Refining a minibinder against a transporter's substrate binding protein

The target was a tripartite tricarboxylate transporter substrate binding protein from Acetobacteraceae.

Target sequence: MRSPLPALLPGMSALRKSQRVLRHRGEGSMTTRRILLGAAFAAPALGGAAAQGAWPERQVRFVVAFAPGGFTDVIARMLAERLGPAWGHTVVVENRGGAGGNLAARQIARVAPDGYTALVTTGAFAINLSLSRNPGYRAEEFDVAAVVAGTPNIFAVRAESPVRTLADLVELSRRRPLNYGTAGVGVAAHLSAELLFKRAGGTDVQHVPYTGAGPAMLALLAGNIDMVAASLPSAINQIRDGKARGLAVTSATRNSALPDVPTVAEAGLPPIVDVAWVAVMFPAGTPRPVLERANVDINRVMAEPAFQQRLRDGGFEPIGGSLDQATRYVAEEVANWREVVRTVNVQID

Starting minibinder sequence: MADFTKEEIFRRFKKIMLVLIKHNNGLDALDDDDAGSDDSEDFAQLYRQFREVEKNGGDEDAIRDIIDNNRDLVLKVVRENAEFVVR

Computed backbone of the complex, before any changes:
């Protein structure tokens, strides 16, 4: 009967959220902030409702914190390929590598929190907050939308080694100097190996940094080092081919790609959880409905069998979870790596 | 430290990379998007460039260009794995 009044729809849905939601505070703009808060009832509430219901209304930019072609970039592009059609707008992937991901994090921390620019980064984000002398960002400058996938590190020896278990390795390190290789000083596997030996106590170990996990694995196979601590994908084929032996993975549960390799806890040592994860984050202050929509749609892409198979082919497992679970995951990672860095006393810069 | 001739660097680097290609399928398992070392990221890019040349027929001039454009990193890798290649 009554003709709908389209002009009043903004008033019905948008105005309901105006007074309680939007405050903007800043030291240098107190007068401007008071004026904006006085208008927040009308302008930000209407803008917020329209942006939530129509987001995204244009292309979304995924800024990857590492070089093109790495696992972070590949996972970001896998997401973008599926999200673009789902959103009706292109997801553009850009790479801003440098300083272990710190360069991109610094830049994206300061981008407008409008839902159109996201950081795609790794566990390095959590590590660098403690390990890097000046990372240039804080964890609270970001809102986590999703934790997409991860792969553990692995401790491995050459197949000819008499070391059969992680306990054997630790005992060997108490009897003689033991050297171990990693992809570099301060990489997650370096920190995890130092933590392993520190907790065991009485160990005599020397870290040998290599240019990457590949060179470290080759040095292991050549007999130049006693053990490697490296990403599971970098070691998996040598283990499957019988040229190396995996002693433990640094995940909470075994990895499906190497079901016979125990966790550190199953090997009888204090648990080490060191997973190289990939996450999508927005600048802090991104509207919650945007974060929820991004989380839901990313998890939907991750549930696709082809997406999961591509991850597992590369040695990654999907992680996923609600927005609150993703937020908690990264917060716990920041806290965990802060404790690890304090314990192992590794310095990079 | 042993100084390698230009031809020794080429031969050793090529062998190292071919071994890595043979044993690394999927999401480029040699990529460490990680804290702590820019060399690992640079190496991953170097590896991907080499792999692309090999995928397209392994043109030796293209491989030499990769080496020439990345000499310090290539030499570091060759020295790190000097014993592997010799054996």

All structures and binding outcomes here were computed, with no laboratory measurements behind them.

The first variant was D28L+E41Q. Asp28, in the binder's long loop, grazed target Gly69, while Glu41 in helix 2 hydrogen-bonded to the backbone of target Ala67. Against the target, this variant was predicted to perform better than the starting sequence, and it became the working design. Leu28 found no stable partner, and Gln41 lay against target Phe66. Removing negative charge may have helped, but the contacts did not explain the gain.

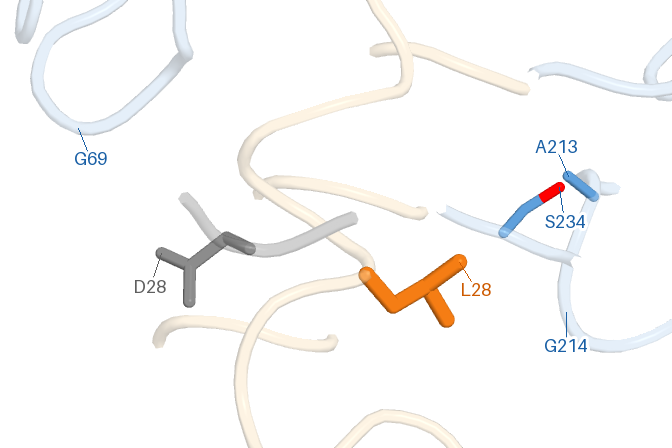
D28L, with the old side chain in gray, the new one in orange, and target Gly69, Ala213, Gly214 and Ser234 in blue. Throughout, dashed lines are the polar contacts of just the one model drawn; the text follows the consensus of the predictions, so the two can differ.

D31R+S37E changed two loop residues. Asp31 lightly touched target Phe71 and Ser231, and Ser37 hydrogen-bonded to the backbone of target Ala183. With these changes, the complex was expected to form far less readily, so neither was kept. Arg31 bonded to target Asn153, but Glu37 lacked the serine's bond and the binder shifted. The longer, charged side chains may not have fitted the loop's earlier position.

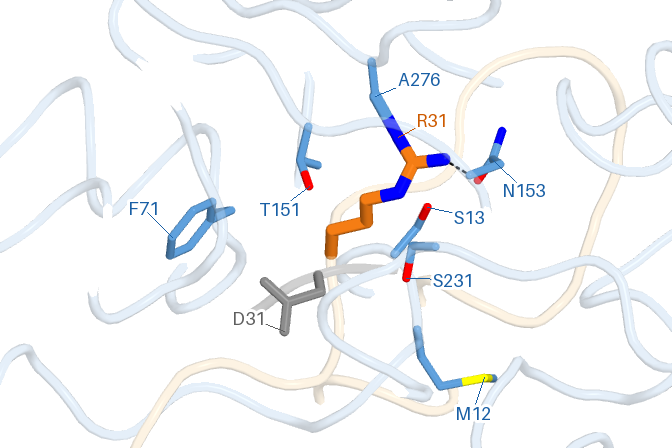
D31R with target Phe71, Asn153, Ser231 and Ala276.

D32N+F43S replaced loop residue Asp32, which rested on target Ala213, and helix 2 residue Phe43, which covered target Thr211 and Pro215. In this binder, the pair reduced predicted binding and was dropped. Ser43 hydrogen-bonded to Thr211 but lost Pro215, Asn32 only brushed target Phe71, and the binder moved. The new hydrogen bonds apparently did not make up for the lost nonpolar contact.

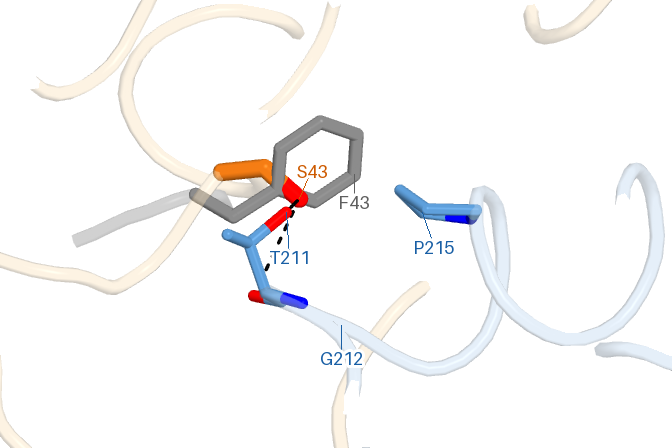
F43S with target Thr211, Gly212 and Pro215.

In L20V+E80L, the changes fell in helices 1 and 4. Leu20 lay against target Gly214 and Leu218, while Glu80 touched target Tyr210 and hydrogen-bonded to the backbone and side chain of target Thr211. The variant performed far worse in the predictions than the working design and was discarded. It could not be placed reliably on the target, leaving its contacts unknown. One plausible cause was that a leucine side chain cannot supply glutamate's hydrogen bonds.

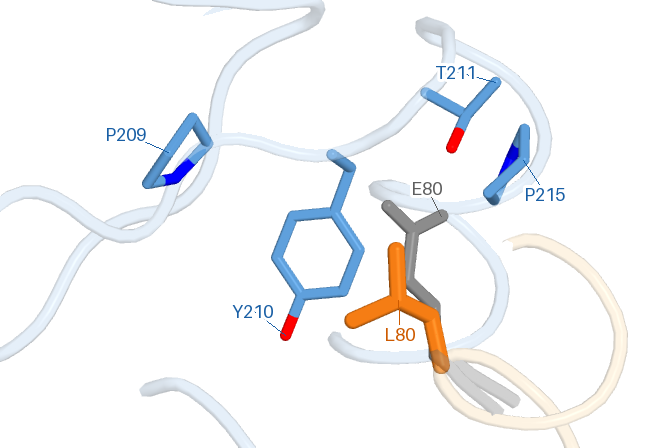
E80L laid onto the earlier design's pose, with target Pro209, Tyr210, Thr211 and Pro215.

D33V+F43D altered loop residue Asp33, then only grazing target Phe66 and Phe71, along with Phe43 on target Thr211 and Pro215. The complex was predicted to form much less readily, and the working design stood. Again no trustworthy arrangement emerged. Putting a charge where a ring had covered proline could have been costly, though the valine may have contributed too.

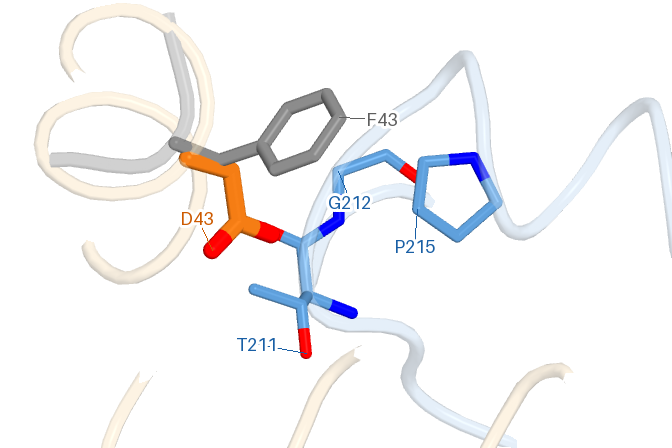
F43D laid onto the earlier design's pose, with target Thr211, Gly212 and Pro215.

L28F+L30F exchanged two loop leucines for phenylalanines. Leu28 had no lasting contact, and Leu30 just reached target Phe71. The pair boosted predicted binding and was carried forward. Phe28 settled among target Phe71, Val74, Pro233, Gly314 and Phe316. Phe30 lay against target Ala213, Gly214 and Ser234, with its backbone bonded to that serine. Binder Asn24 also gained hydrogen bonds to target Pro233, Ser234 and Asn237. The broad rings probably covered nonpolar surface that the leucines had left exposed, steadying the loop.

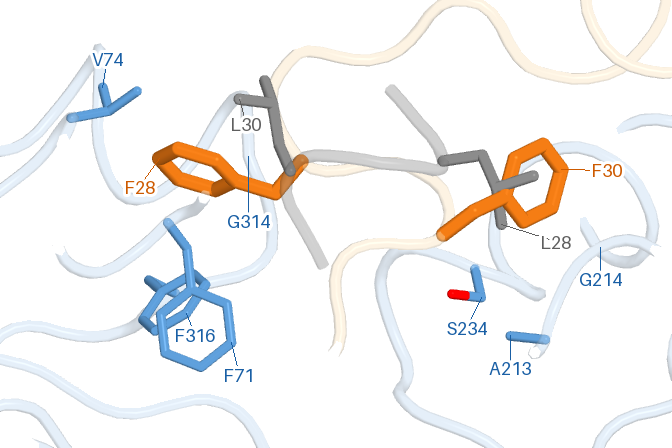
L28F+L30F, with the old binder laid onto the new pose, among target Phe71, Val74, Gly214, Ser234 and Phe316.

A35L+D38E+F43L spanned the loop and helix 2. Ala35 sat against target Ala124 and Ile127, Asp38 skimmed target Ala99 and Gly100, and Phe43 covered target Thr211, Gly212, Gly214 and Pro215. This variant was computed to perform worse than the working design and was set aside. Leu35 reached target Phe71 and Ala276, and Glu38 bonded to the Ala99 backbone. However, Leu43 lost the glycines and binder Asn24 lost its hydrogen bonds, which may have outweighed those additions.

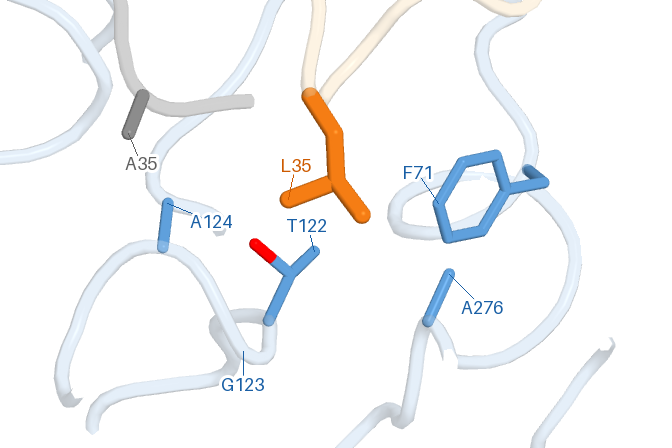
A35L, with the old binder laid onto the new pose, beside target Phe71, Thr122, Ala124 and Ala276.

F30L+E80S+E83R replaced Phe30, on target Ala213, Gly214 and Ser234, and two helix 4 glutamates: Glu80, bonded to target Thr211, and Glu83, marginally touching target Asn224. The complex was expected to form far less readily, and the changes were abandoned. Arg83 bonded to Asn224, but Leu30 kept only faint contact and Ser80 no longer reached Thr211. Shrinking side chains at two separate anchoring points was the likely cost.

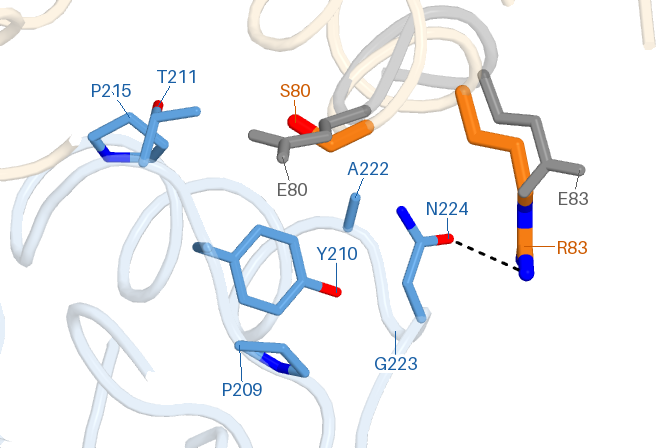
E80S+E83R with target Tyr210, Thr211, Pro215 and Asn224.

F28L+F43M+R48H changed Phe28, in the target's patch around Phe71, Phe43, over target Thr211 and Pro215, and helix 2 residue Arg48, bonded to the backbone of target Pro68 and Gly69. Together they reduced modelled binding and were not kept. The binder shifted, with Leu28 retaining only Phe71, Met43 covering less of the target, and His48 touching Gly69 without bonding. Any of these losses could have mattered.

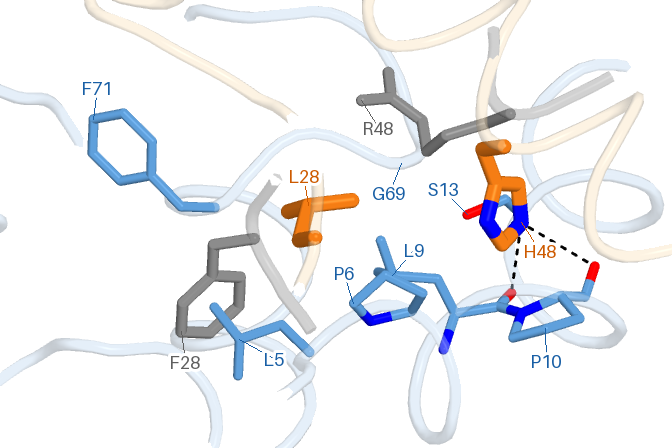
F28L+R48H with target residues including Leu9, Pro10, Gly69 and Phe71.

D32H+D33K+D34P rewrote an acidic stretch of the loop. Asp32 brushed target Ala183, Asp33 now hydrogen-bonded to target Phe71, Thr72 and Thr122, and Asp34 bonded to the backbone of target Ala188. The complex was predicted to form far less readily, so the aspartates stayed. In a shifted pose, His32 met target Phe66 and Ala124, Lys33 turned to target Thr211, and Pro34 touched target Gly186. Short carboxylates accept hydrogen bonds from backbone amides, a role that lysine and proline presumably could not fill.

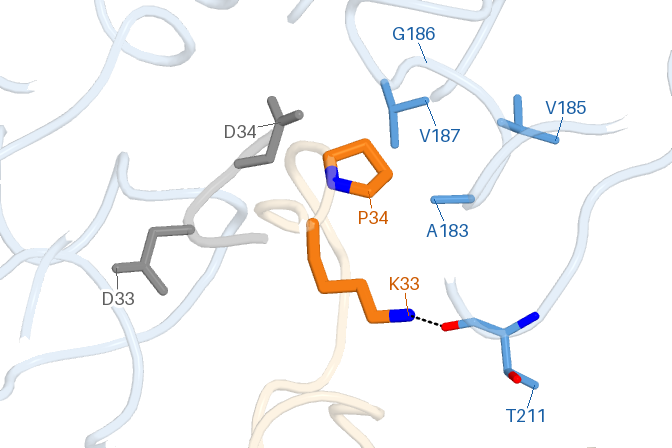
D33K+D34P, with the old binder laid onto the new pose, near target Gly186, Val187 and Thr211.

L20Y+N24K enlarged Leu20, on target Gly214 and Leu218, and loop residue Asn24, bonded to target Asn237 and the backbone of Pro233 and Ser234. The variant's predicted performance was far worse than the working design's, and it was dropped. Tyr20 added a bond to Gly214, but Lys24 only grazed Asn237. The binder moved, and its Phe30 took over part of the patch that Phe28 had held. Losing the asparagine's bonds may have let the loop slip.

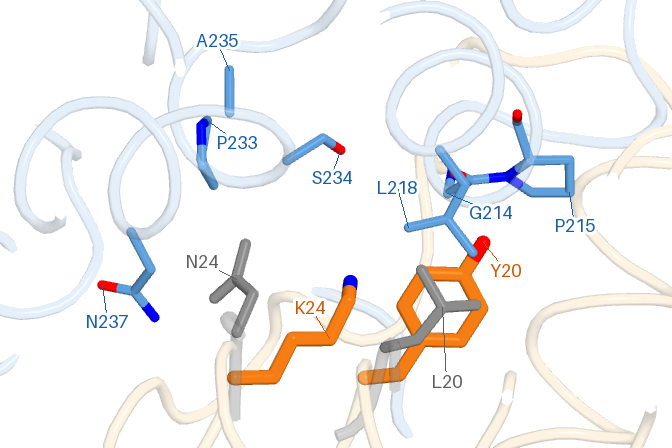
L20Y+N24K with target Gly214, Leu218, Pro233, Ser234 and Asn237.

F30N+D31N placed asparagines at neighboring loop positions. Phe30 lay on target Ala213, Gly214 and Ser234, and Asp31 now bonded to the backbone of target Phe71. The complex was expected to form less readily, and neither change was retained. Asn30 made only glancing contact, while Asn31 touched target Gly70 without the Phe71 bond. A small polar amide seemed a poor substitute for the ring.

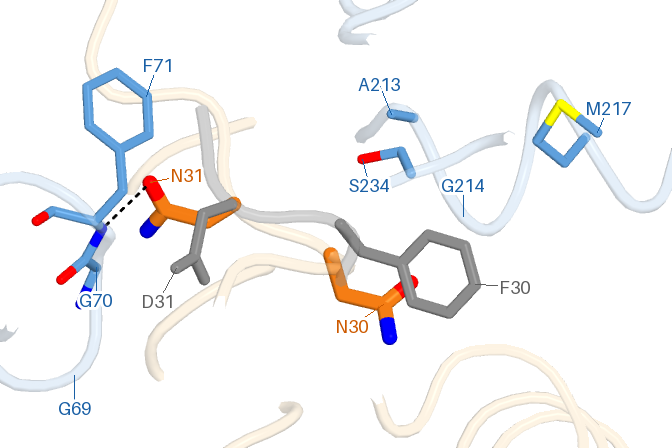
F30N+D31N with target Gly70, Phe71, Ala213, Gly214 and Ser234.

V77T+E80Q+N81V altered one face of helix 4. Val77 touched target Thr211 and Pro215, Glu80 bonded to Thr211, and Asn81 bonded to the Pro215 backbone. These changes boosted predicted binding and entered the working design. Thr77 hydrogen-bonded to Thr211, Gln80 bonded to the backbone of target Pro209 and Thr211, and Val81 rested on target Tyr210 and Pro215. Glutamine can donate hydrogen bonds as well as accept them, which may have suited this exposed backbone, although no change was tested alone.

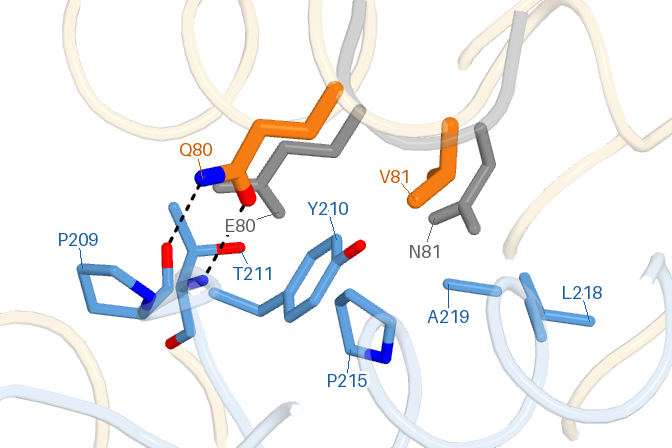
E80Q+N81V with target Pro209, Tyr210, Thr211 and Pro215.

G26D+F28L returned to the loop, where Gly26 had no consistent partner and Phe28 contacted target Phe71, Val74, Gly314 and Phe316. The variant was predicted to perform worse than the working design and was set aside. Asp26 found no partner either, Leu28 missed Phe316, and binder Asn24 lost its bonds to the target backbone. Leucine probably filled the patch less fully, though losing glycine's flexibility could also have hurt.

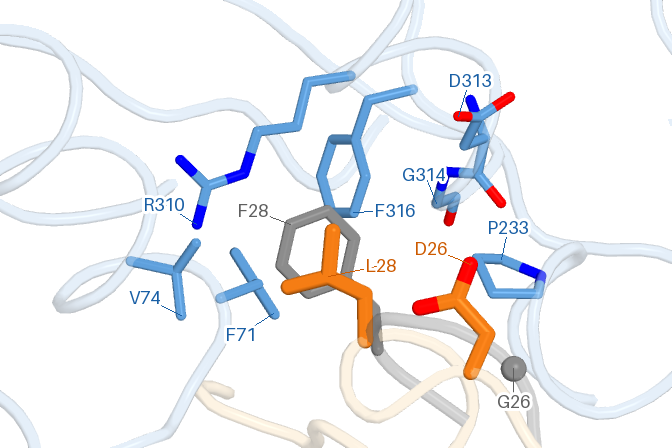
G26D+F28L with target Phe71, Val74, Gly314 and Phe316.

F30N+S37W replaced Phe30, on target Ala213, Gly214 and Ser234, and Ser37, which touched target Gly184 and shared a backbone hydrogen bond with target Val185. The modelled complex formed far less readily, and the pair was discarded. Asn30 bonded to Gly214 but lacked the ring's packing. Trp37 reached target Ala99, Asn102, Ser132 and Ile348, while binder Ala35 lost target Ala124 and Ile127. The bulky indole may have pried this stretch of loop away.

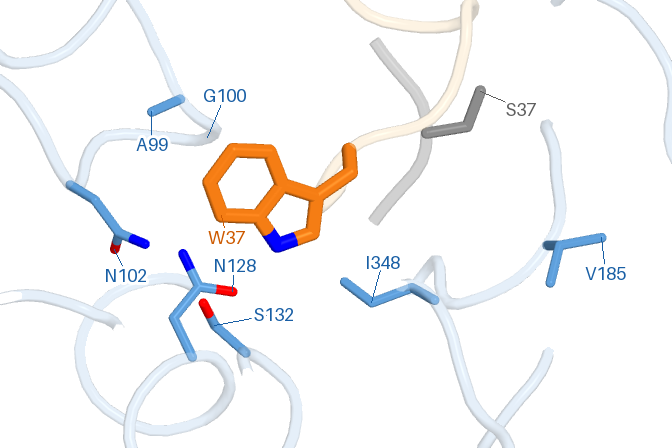
S37W with target Ala99, Asn102, Ser132, Val185 and Ile348.

H23L+F28L+E83A changed helix 1 residue His23, against target Gln238, Phe28, in the target's Phe71 patch, and Glu83, which had no regular contact. The combination reduced predicted binding and was not adopted. Leu23 kept Gln238 and added target Leu221 and Asn237, but neither Leu28 nor Ala83 held the target. The missing ring was again a plausible cause.

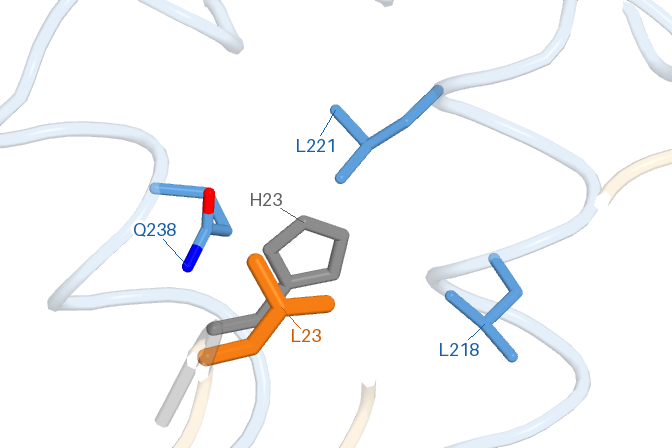
H23L with target Leu218, Leu221 and Gln238.

A29S+D33G altered loop residues Ala29, which skimmed target Pro233 and Ser234, and Asp33, bonded to target Phe71, Thr72 and Thr122. The variant was computed to perform worse than the working design, which was retained. Ser29 brushed target Gly69 and Gly70, and Gly33 kept only the backbone bond to Thr122. Binder Asp32 picked up the Phe71 bond, apparently without fully compensating, and binder Asn24 lost its hydrogen bonds.

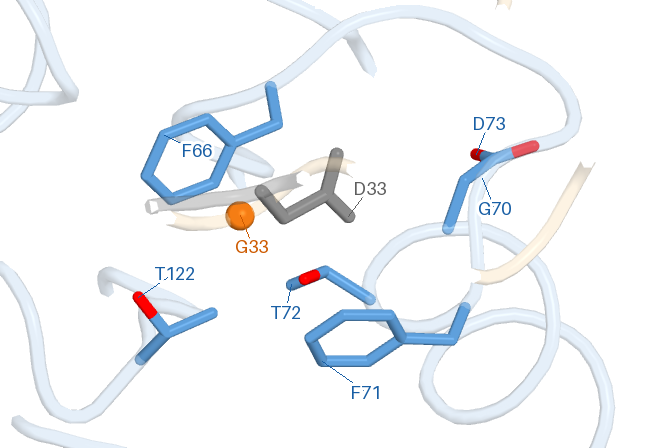
D33G with target Phe66, Phe71, Thr72 and Thr122.

The best design overall carried D28F+L30F+E41Q+V77T+E80Q+N81V. It was predicted to bind far better than the starting design, with a confidently modelled interface.

Final sequence: MADFTKEEIFRRFKKIMLVLIKHNNGLFAFDDDDAGSDDSQDFAQLYRQFREVEKNGGDEDAIRDIIDNNRDLVLKTVRQVAEFVVR

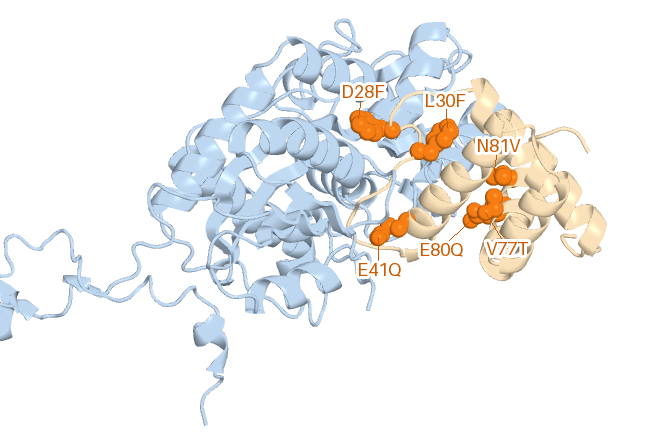
The whole final complex, with the target in pale blue, the binder in pale orange, and side chains that differ from the start as orange spheres.

Because changes always came in groups, the preferences at single positions remained inferences. In the binder's loop, the predictions favored phenylalanine at 28, against target Phe71, Val74 and Phe316, and at 30, against target Ala213, Gly214 and Ser234. Around these rings they favored short hydrogen-bonding side chains: Asn24 for target Pro233, Ser234 and Asn237, and Asp31, Asp33 and Asp34 for the target backbone at Phe71, Thr72 and Ala188. Binder positions 35 and 37 did best when small.

The binder's helices held the target from Pro209 to Asn224. There the predictions favored nonpolar Leu20, Phe43 and Val81 beside hydrogen-bonding Thr77 and Gln80, while binder Gln41 and Arg48 met the target between Phe66 and Gly69. They disfavored replacing the phenylalanines at 28, 30 or 43, putting long charged or bulky residues into the close-fitting loop, and making position 80 short or nonpolar. New contacts seldom appeared to repay the loss of these anchors.